The target is KhtT, a subunit of a potassium/proton antiporter from Actinomycetes; the sequence here may cover just one domain. Its binding site spans a helical stretch rich in methionine and leucine, along with neighboring strands and loops.

Target sequence: MSDVGIRIEKVDLPGIGFRHDLVTEGGRRISVVSHRDGERDLGVFDEDDPDACRDTIPLNDDEAAALADVLGTSVMMSRLTSLSDETAGLFTEQIALPTDSPFLNHPLGDTKARTRTHSSIVAIVRDGQLIPSPTPAEVLRAGDVIVAVGTRRGLDGVARLLAHGPD

The starting design, a 77-residue minibinder: SALEILKKYLSDETYREVVRKYREAKRLLEERGFKTSLKFAEFILEEMAKLLEDGEDPKSVANFLIKFFESVIKMLQ

Co-folded model of the target and the binder:
């Protein structure tokens, strides 16, 4: 599906710095005012009044970096799961942990997914939150969505493994 | 290490391309202080190296890594 294209408009603010405006596909305006002193303000605009800034939040360098990192990790995961690599033969797939999985409430390492299926579990989505780079000690819970990388056959193996356990 | 495994199983040309993309992505993530994103990118590199060591097709692994790191670079430009 073709992306509409996100536009960021830049407006000079004489004596202050710059403002960058983003309009989301949902029609909401977000602004960032970057001050000459290096500080910035994040603004969110009213859905019903595009000229009414609902709130502004000052962010220092560390806060801005942390927010950008969180957004960036989420984008990296989204791009990882959307990679279509027919020439490479590896896919990323989200696999819901079955409610009757033999691995429920057990460490991720108990699956031995890589050796059993030749696929790698790279993240867990839990309660809408991303857990990237899970360790083998990470306990699998009800409602988890497992993010795995492998061939079509390998990923089918992960789904079967999570549903029925090892053969 | 992940890079040693890649060097062992990939052709010289393919290895250099993967490493070039990885290093560019890493540099951009470090410059921006994206500690969690960097950790995740390196985890992907390590996991794909393990698949390669376990017998996964070298071309498939290399192409996956190149595309992944290219998407990271694009995100940061």
């Amino acid at each position: 599906m073709s992306d509409v294209g996100i536009r960021i408009e830049k407006v000079d603010l004489p004596g202050i710095g710059f403002r960058h405006d983003l309009v989301t596909e949902g029609g909401r305006r977000i602004s960032v005012v970057s001050h000459r002193d290096g500080e910035r303000d994040l603004g969110v605009f009213d859905e019903d009044d595009p000229d009414a800034c609902r709130d502004t939040i000052p962010l220092n360098d560390d806060e801005a970096a942390a927010l950008a990192d969180v957004l960036g990790t989420s984008v990296m995961m989204s791009r990882l799961t959307s990679l279509s690599d027919e020439t490479a033969g590896l896919f990323t797939e989200q696999i819901a942990l079955p409610t009757d999985s033999p691995f429920l409430n057990h460490p991720l390492g108990d699956t031995k997914a890589r050796t059993r299926t030749h696929s790698s579990i790279v993240a867990i989505v839990r309660d809408g939150q991303l857990i990237p780079s899970p360790t083998p000690a990470e306990v699998l819970r009800a409602g988890d969505v497992i993010v795995a990388v492998g061939t079509r056959r390998g990923l089918d193996g992960v789904a079967r493994l999570l549903a029925h356990g090892p053969d | 290490s992940a890079l040693e495994i890649l060097k062992k199983y990939l052709s010289d040309e393919t290895y250099r391309e993967v490493v070039r993309k990885y290093r560019e992505a890493k540099r951009l993530l470090e410059e921006r202080g994206f500690k969690t994103s960097l950790k995740f990118a390196e985890f992907i590199l390590e996991e794909m190296a393990k698949l390669l060591e376990d017998g996964e097709d070298p071309k498939s692994v290399a192409n996956f890594l190149i595309k992944f790191f290219e998407s990271v670079i694009k995100m940061l430009q």

The binder meets the site mainly through helices 3 and 4. Every mutation below is in the binder, and each trial is made on, and compared with, the best design so far. Nothing is measured in a lab: the structures and the effects of the mutations all come from computer prediction.

What does threonine in place of Val72, in helix 4, do? Predicted affinity is higher, and the mutation is carried forward. Both side chains rest against the target's Met76. Threonine keeps valine's branched shape while trading a methyl for a hydroxyl, but the unchanged contact does not explain the gain.

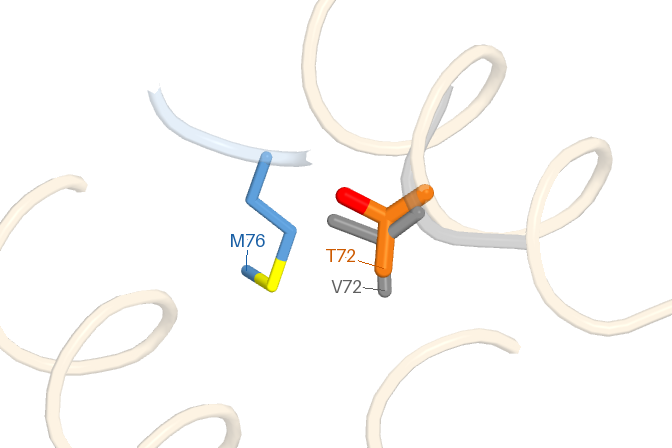
Threonine in place of Val72 beside target Met76, with the old side chain gray, the new one orange and the target's residues blue. These views use one predicted model apiece and draw its polar contacts as dashes; the text follows the consensus of the predictions, so the two can differ.

How does isoleucine in place of Thr36, early in helix 3, fare? It is predicted to be harmless but no help, so threonine stays. The backbone hydrogen bond to target Asp69 survives, while the side chain's hydrogen bond gives way to packing against target Asp69 and Thr73, apparently an even trade.

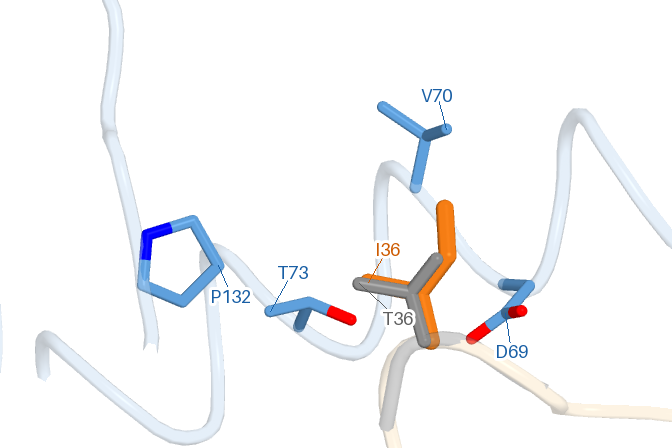
Isoleucine in place of Thr36, with target Asp69, Val70, Thr73 and Pro132.

What about phenylalanine in place of Ser37, glycine in place of Ser60 and isoleucine in place of Phe68? Predicted binding is far weaker, and the set is dropped. Position 37 loses its side-chain hydrogen bonds to target Asp69 and Thr73. In helix 4, Gly60 hardly reaches target Leu90, and Ile68 exchanges target Met76 for Leu83. Any of these could contribute.

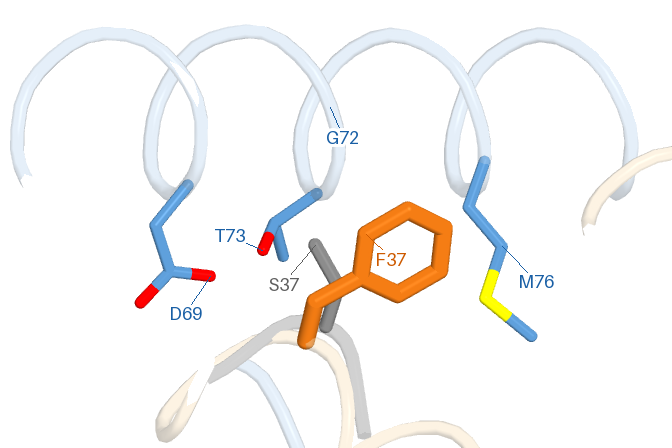
Phenylalanine in place of Ser37, with target Asp69, Gly72, Thr73 and Met76.

Does valine in place of Glu56, in the loop between helices 3 and 4, matter? Predicted affinity is about the same, and the mutation is set aside. Glutamate lies against target Leu90, whereas the shorter valine only grazes it, suggesting that this contact is dispensable.

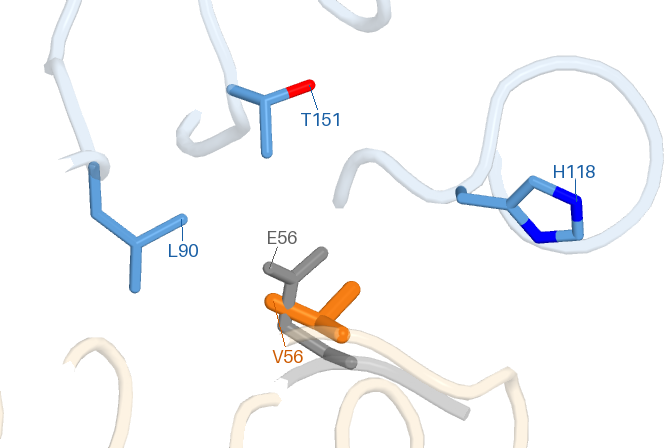
Valine in place of Glu56, with target Leu90, His118 and Thr151.

What comes of leucine in place of both Gly33 and Ile44, proline in place of Leu51 and glutamate in place of Asp54? The combination is predicted to be severely damaging and is discarded. Position 44 loosens from target Val122, position 51 stops packing against target Arg114, His118 and Ser119, and position 54 swaps its salt bridge with Arg114 for a hydrogen bond to His118. Proline, which disrupts helical hydrogen bonding, is a plausible culprit in helix 3, though it is not tested alone.

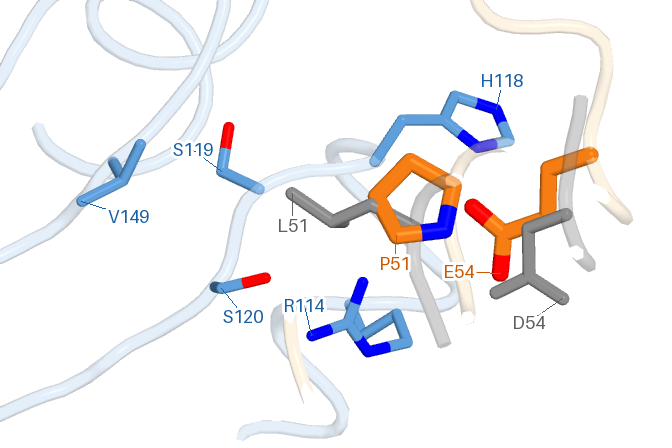
Proline in place of Leu51 and glutamate in place of Asp54, with target Arg114, His118 and Ser119.

Is arginine in place of Lys74, late in helix 4, any different? The swap is predicted to be neutral, so lysine remains. Both residues are positively charged, and neither does more than brush target Arg79.

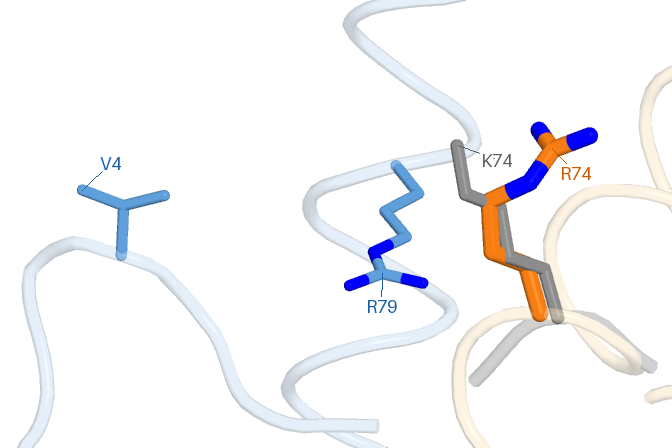
Arginine in place of Lys74, with target Val4 and Arg79.

What happens with glutamate in place of Phe68, in helix 4? It is expected to reduce affinity sharply, and phenylalanine stays. The ring sits against target Met76 and Leu80, while glutamate only skims target Arg79 and Leu83. Binder Ser37 also loses some hydrogen bonding to target Thr73. A charged group is probably a poor substitute on this oily patch.

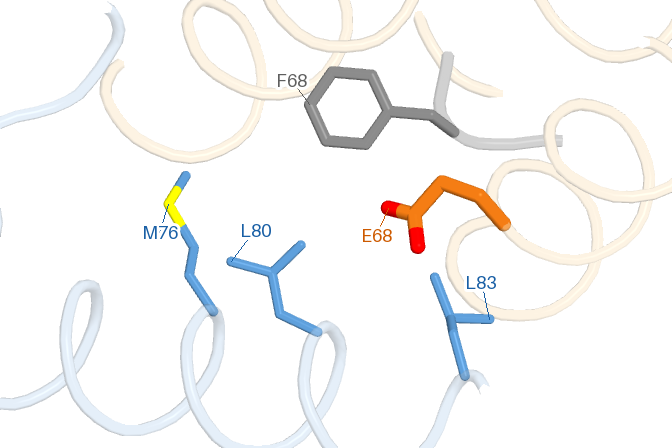
Glutamate in place of Phe68, with target Met76, Leu80 and Leu83.

How about leucine in place of Lys50, valine in place of Glu56, alanine in place of Ser60 and aspartate in place of Asn63? Predicted binding is stronger, making this the best design so far. Leu50 still leans on target Arg114, Ala60 shifts from target Leu90 to Gly89, and Val56 and Asp63 make only glancing contact. Binder Glu47 gains a salt bridge to Arg114, and binder Lys67 a hydrogen bond to the backbone of target Glu86. Removing a positive charge beside Arg114 may help, but no single mutation can take the credit.

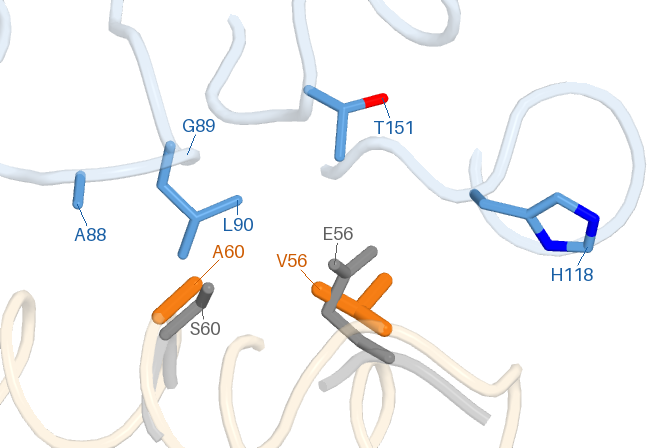
Alanine in place of Ser60 and valine in place of Glu56, with target Gly89, Leu90 and His118.

What does isoleucine in place of Thr36 do on this new background? Predicted affinity is again essentially unchanged, and threonine is retained. Either residue touches target Thr73 and hydrogen-bonds through its backbone to target Asp69, a bond that needs no side-chain hydroxyl.

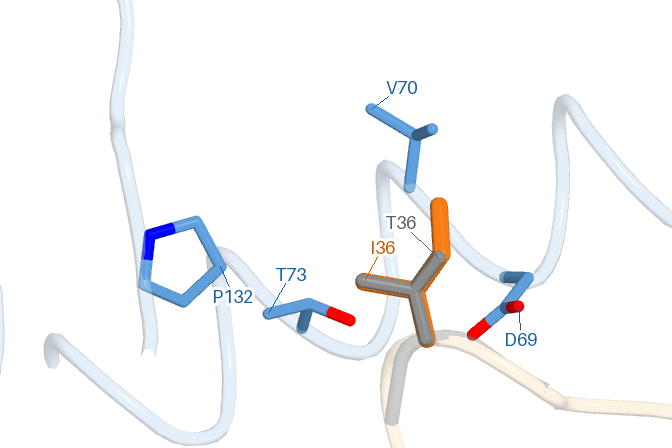
Isoleucine in place of Thr36, near target Asp69, Val70, Thr73 and Pro132.

And tyrosine in place of Phe40, in helix 3? This is predicted to be harmful and is not kept. The ring holds on to target Met76, Met77, Leu80 and Pro132 and adds a hydrogen bond to the backbone of target Val122, but binder Glu47 loses its salt bridge. Taking the hydroxyl out of water may cost more than the new bond repays.

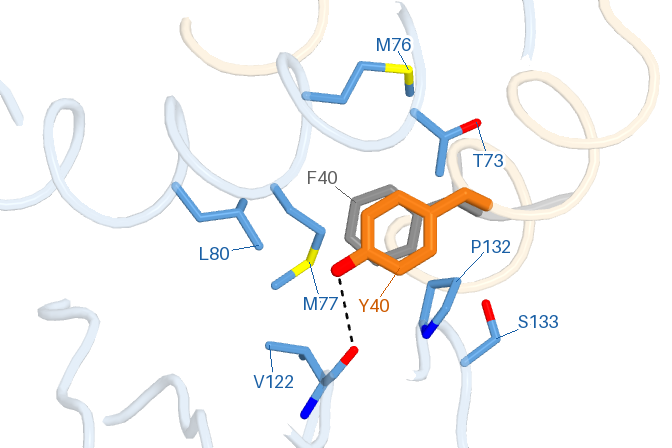
Tyrosine in place of Phe40, with target Met76, Met77, Val122 and Pro132.

How does helix 3 take asparagine in place of Ser37, phenylalanine in place of Leu50 and serine in place of Leu51? Predicted affinity is much lower, so all are dropped. Asn37 keeps most of the hydrogen bonding to target Asp69 and Thr73, and Phe50 still meets target Arg114, but Ser51 has no lasting contact. Crowding at 37 or lost packing at 51 could be responsible.

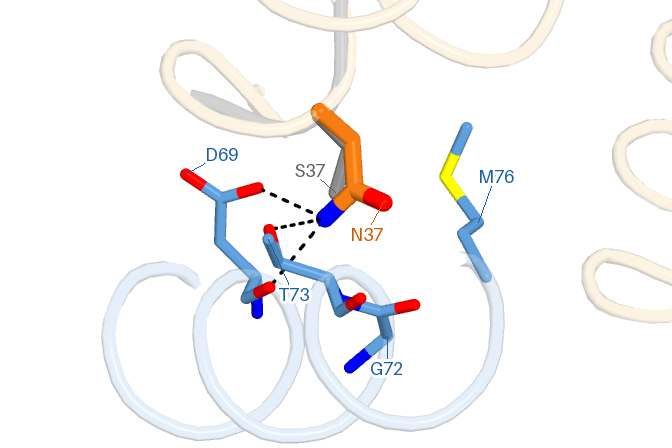
Asparagine in place of Ser37, with target Asp69, Gly72, Thr73 and Met76.

What is the effect of leucine in place of Lys67, in helix 4? It is predicted to be tolerated, without a gain, and lysine stays. Nonpolar contact with target Leu83 replaces the hydrogen bond to the backbone of target Glu86, perhaps compensating for it.

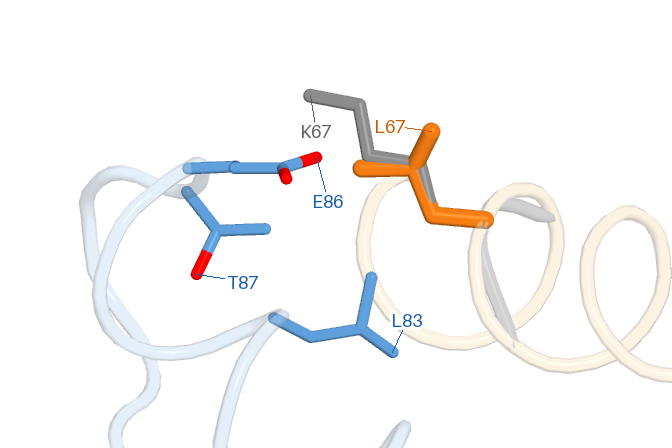
Leucine in place of Lys67, with target Leu83, Glu86 and Thr87.

What if helix 3 gets valine in place of Lys35, leucine in place of both Phe40 and Ala41, and serine in place of Asp54? Predicted binding holds level, and the set is not adopted. Val35 keeps the backbone bond to target Asp69. Leu40 loses target Leu80 and Pro132, which Leu41 may offset by reaching target Met76. Ser54 hydrogen-bonds to target His118 and forgoes the salt bridge to Arg114, so that bridge seems replaceable.

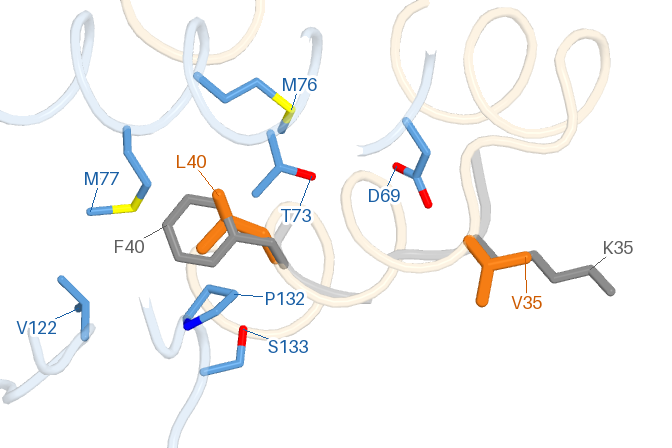
Leucine in place of Phe40 and valine in place of Lys35, with target Asp69, Met76, Met77 and Pro132.

Does tyrosine in place of Phe43, also in helix 3, change things? Predicted affinity hardly moves, so phenylalanine remains. Both rings lie against target Val122, Ser133 and Pro134. Tyrosine adds hydrogen bonds to the target backbone at Ile121 and Pro134, which may merely replace bonds to water.

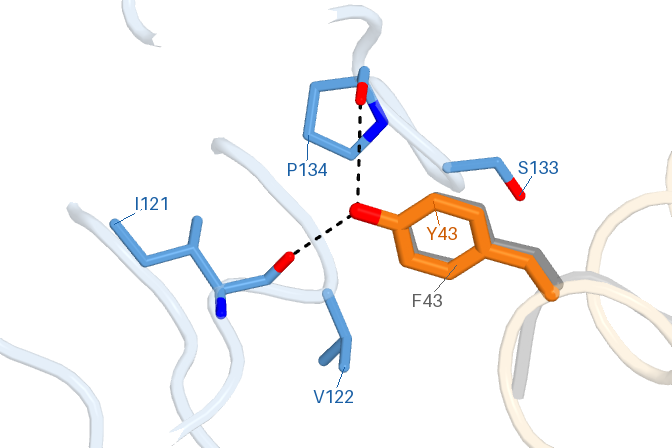
Tyrosine in place of Phe43, with target Ile121, Val122, Ser133 and Pro134.

What follows from tyrosine in place of both Lys35 and Lys67, arginine in place of Phe68 and isoleucine in place of Thr72? Together they are expected to reduce affinity greatly, and none is kept. Tyr35 preserves its backbone bond and Ile72 adds contact with target Leu80, but Tyr67 finds no stable partner. Arg68 leaves target Met76 and hydrogen-bonds to target Arg79, Ser82 and Thr92, while binder Ser37 loses side-chain bonds to target Asp69. Losing the ring at 68 is a likely contributor, given the glutamate result.

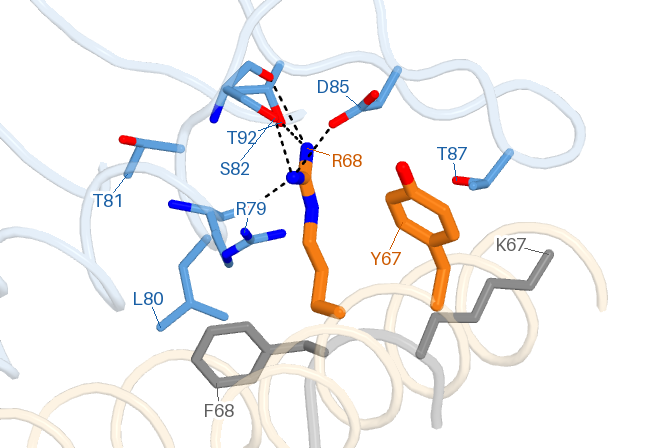
Arginine in place of Phe68 and tyrosine in place of Lys67, with target Arg79, Leu80, Ser82 and Thr92.

How do tryptophan in place of Phe34 and leucine in place of both Lys35 and Phe64 perform? They are predicted to be advantageous and join the best design so far. In the loop before helix 3, Trp34 covers target Gly72 as well as Ala68 and Asp69. Leu35 keeps the backbone bond, while Leu64, in helix 4, retains target Leu80 and Leu90 but gives up Leu83 and Val149. The broader ring may help, though the contacts are mixed and its effect is not isolated.

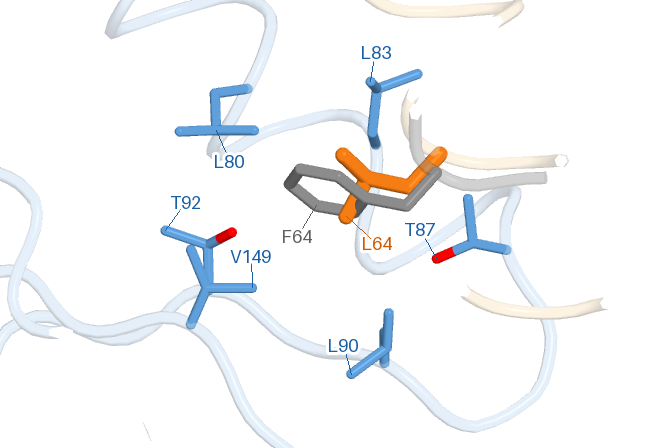
Leucine in place of Phe64, with target Leu80, Leu83, Leu90 and Val149.

What about leucine in place of Lys39, tyrosine in place of both Met48 and Leu50, and histidine in place of Asp63? Predicted binding is weaker, and the set is rejected. Positions 39 and 63 stay at the fringe. Tyr48 newly reaches target Leu80 as binder Leu64 loses it, and Tyr50 stays on target Arg114 as binder Asp54 loses its salt bridge there and Glu47 gains one. The bulky rings may be displacing their neighbors.

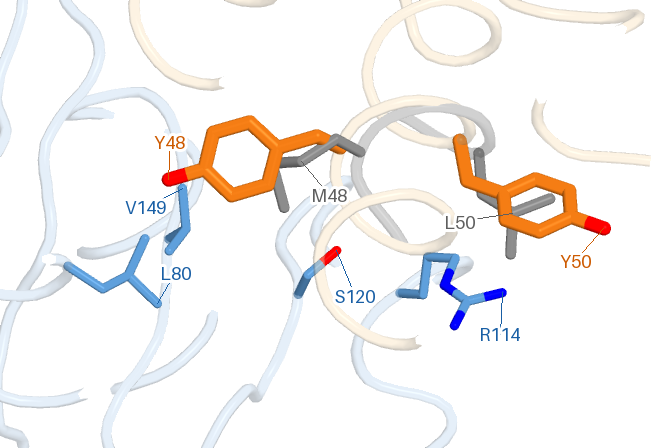
Tyrosine in place of both Met48 and Leu50, with target Leu80, Arg114, Ser120 and Val149.

Where do tyrosine in place of Trp34, threonine in place of Lys67 and glutamine in place of Met75 lead? Predicted affinity is lower, so they are left out. Tyr34 trades target Gly72 for Ala65, and Thr67 loses the bond to target Glu86. Gln75 hydrogen-bonds to the backbone of target Gly72 but no longer packs against it or Met76. Thinner nonpolar cover of the target helix is one possible reason.

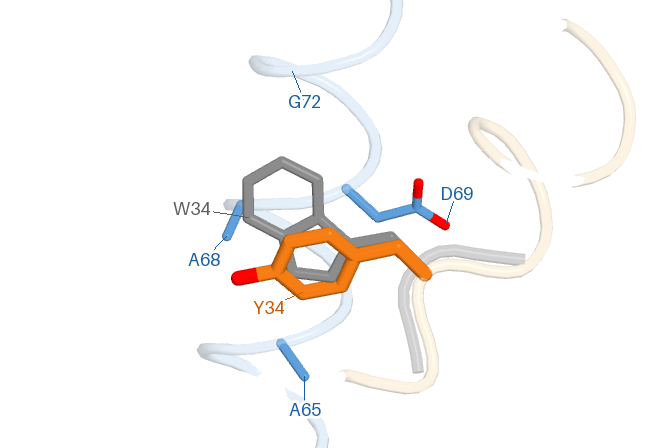
Tyrosine in place of Trp34, with target Ala65, Ala68, Asp69 and Gly72.

The overall best design carries Trp34, Leu35, Leu50, Val56, Ala60, Asp63, Leu64 and Thr72. Its predicted binding is far stronger than the starting design's, and its interface is modelled with confidence.

Final sequence: SALEILKKYLSDETYREVVRKYREAKRLLEERGWLTSLKFAEFILEEMALLLEDGVDPKAVADLLIKFFESTIKMLQ

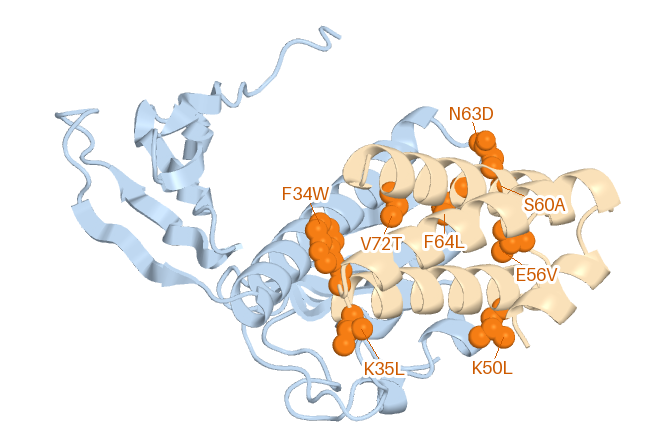
The final complex, with the target pale blue, the binder pale orange and side chains that differ from the start as orange spheres.

So what does this target want? The predictions favor nonpolar cover for target Met76 and Leu80. Binder Phe68 has the clearest support, with Phe40, Leu64 and Met75 around it and threonine preferred to valine at 72. Phenylalanine or tyrosine at binder position 43 suits target Val122 and Pro134.

At the start of helix 3, the favored design offers backbone hydrogen bonds to target Asp69, a small serine at 37 that also bonds to target Thr73, and a broad ring at 34. Near target Arg114, it has leucines at 50 and 51, flanked by acidic residues. These preferences come from grouped mutations, so they are less certain. Binder positions 36, 56, 67 and 74 each tolerate the substitution tried alone.

The predictions argue against charge at binder position 68 and tyrosine at 40 and, more tentatively, against larger residues at 37 or proline or serine at 51. They also give no reason to count on extra hydrogen bonds, especially where these come at the expense of nonpolar packing.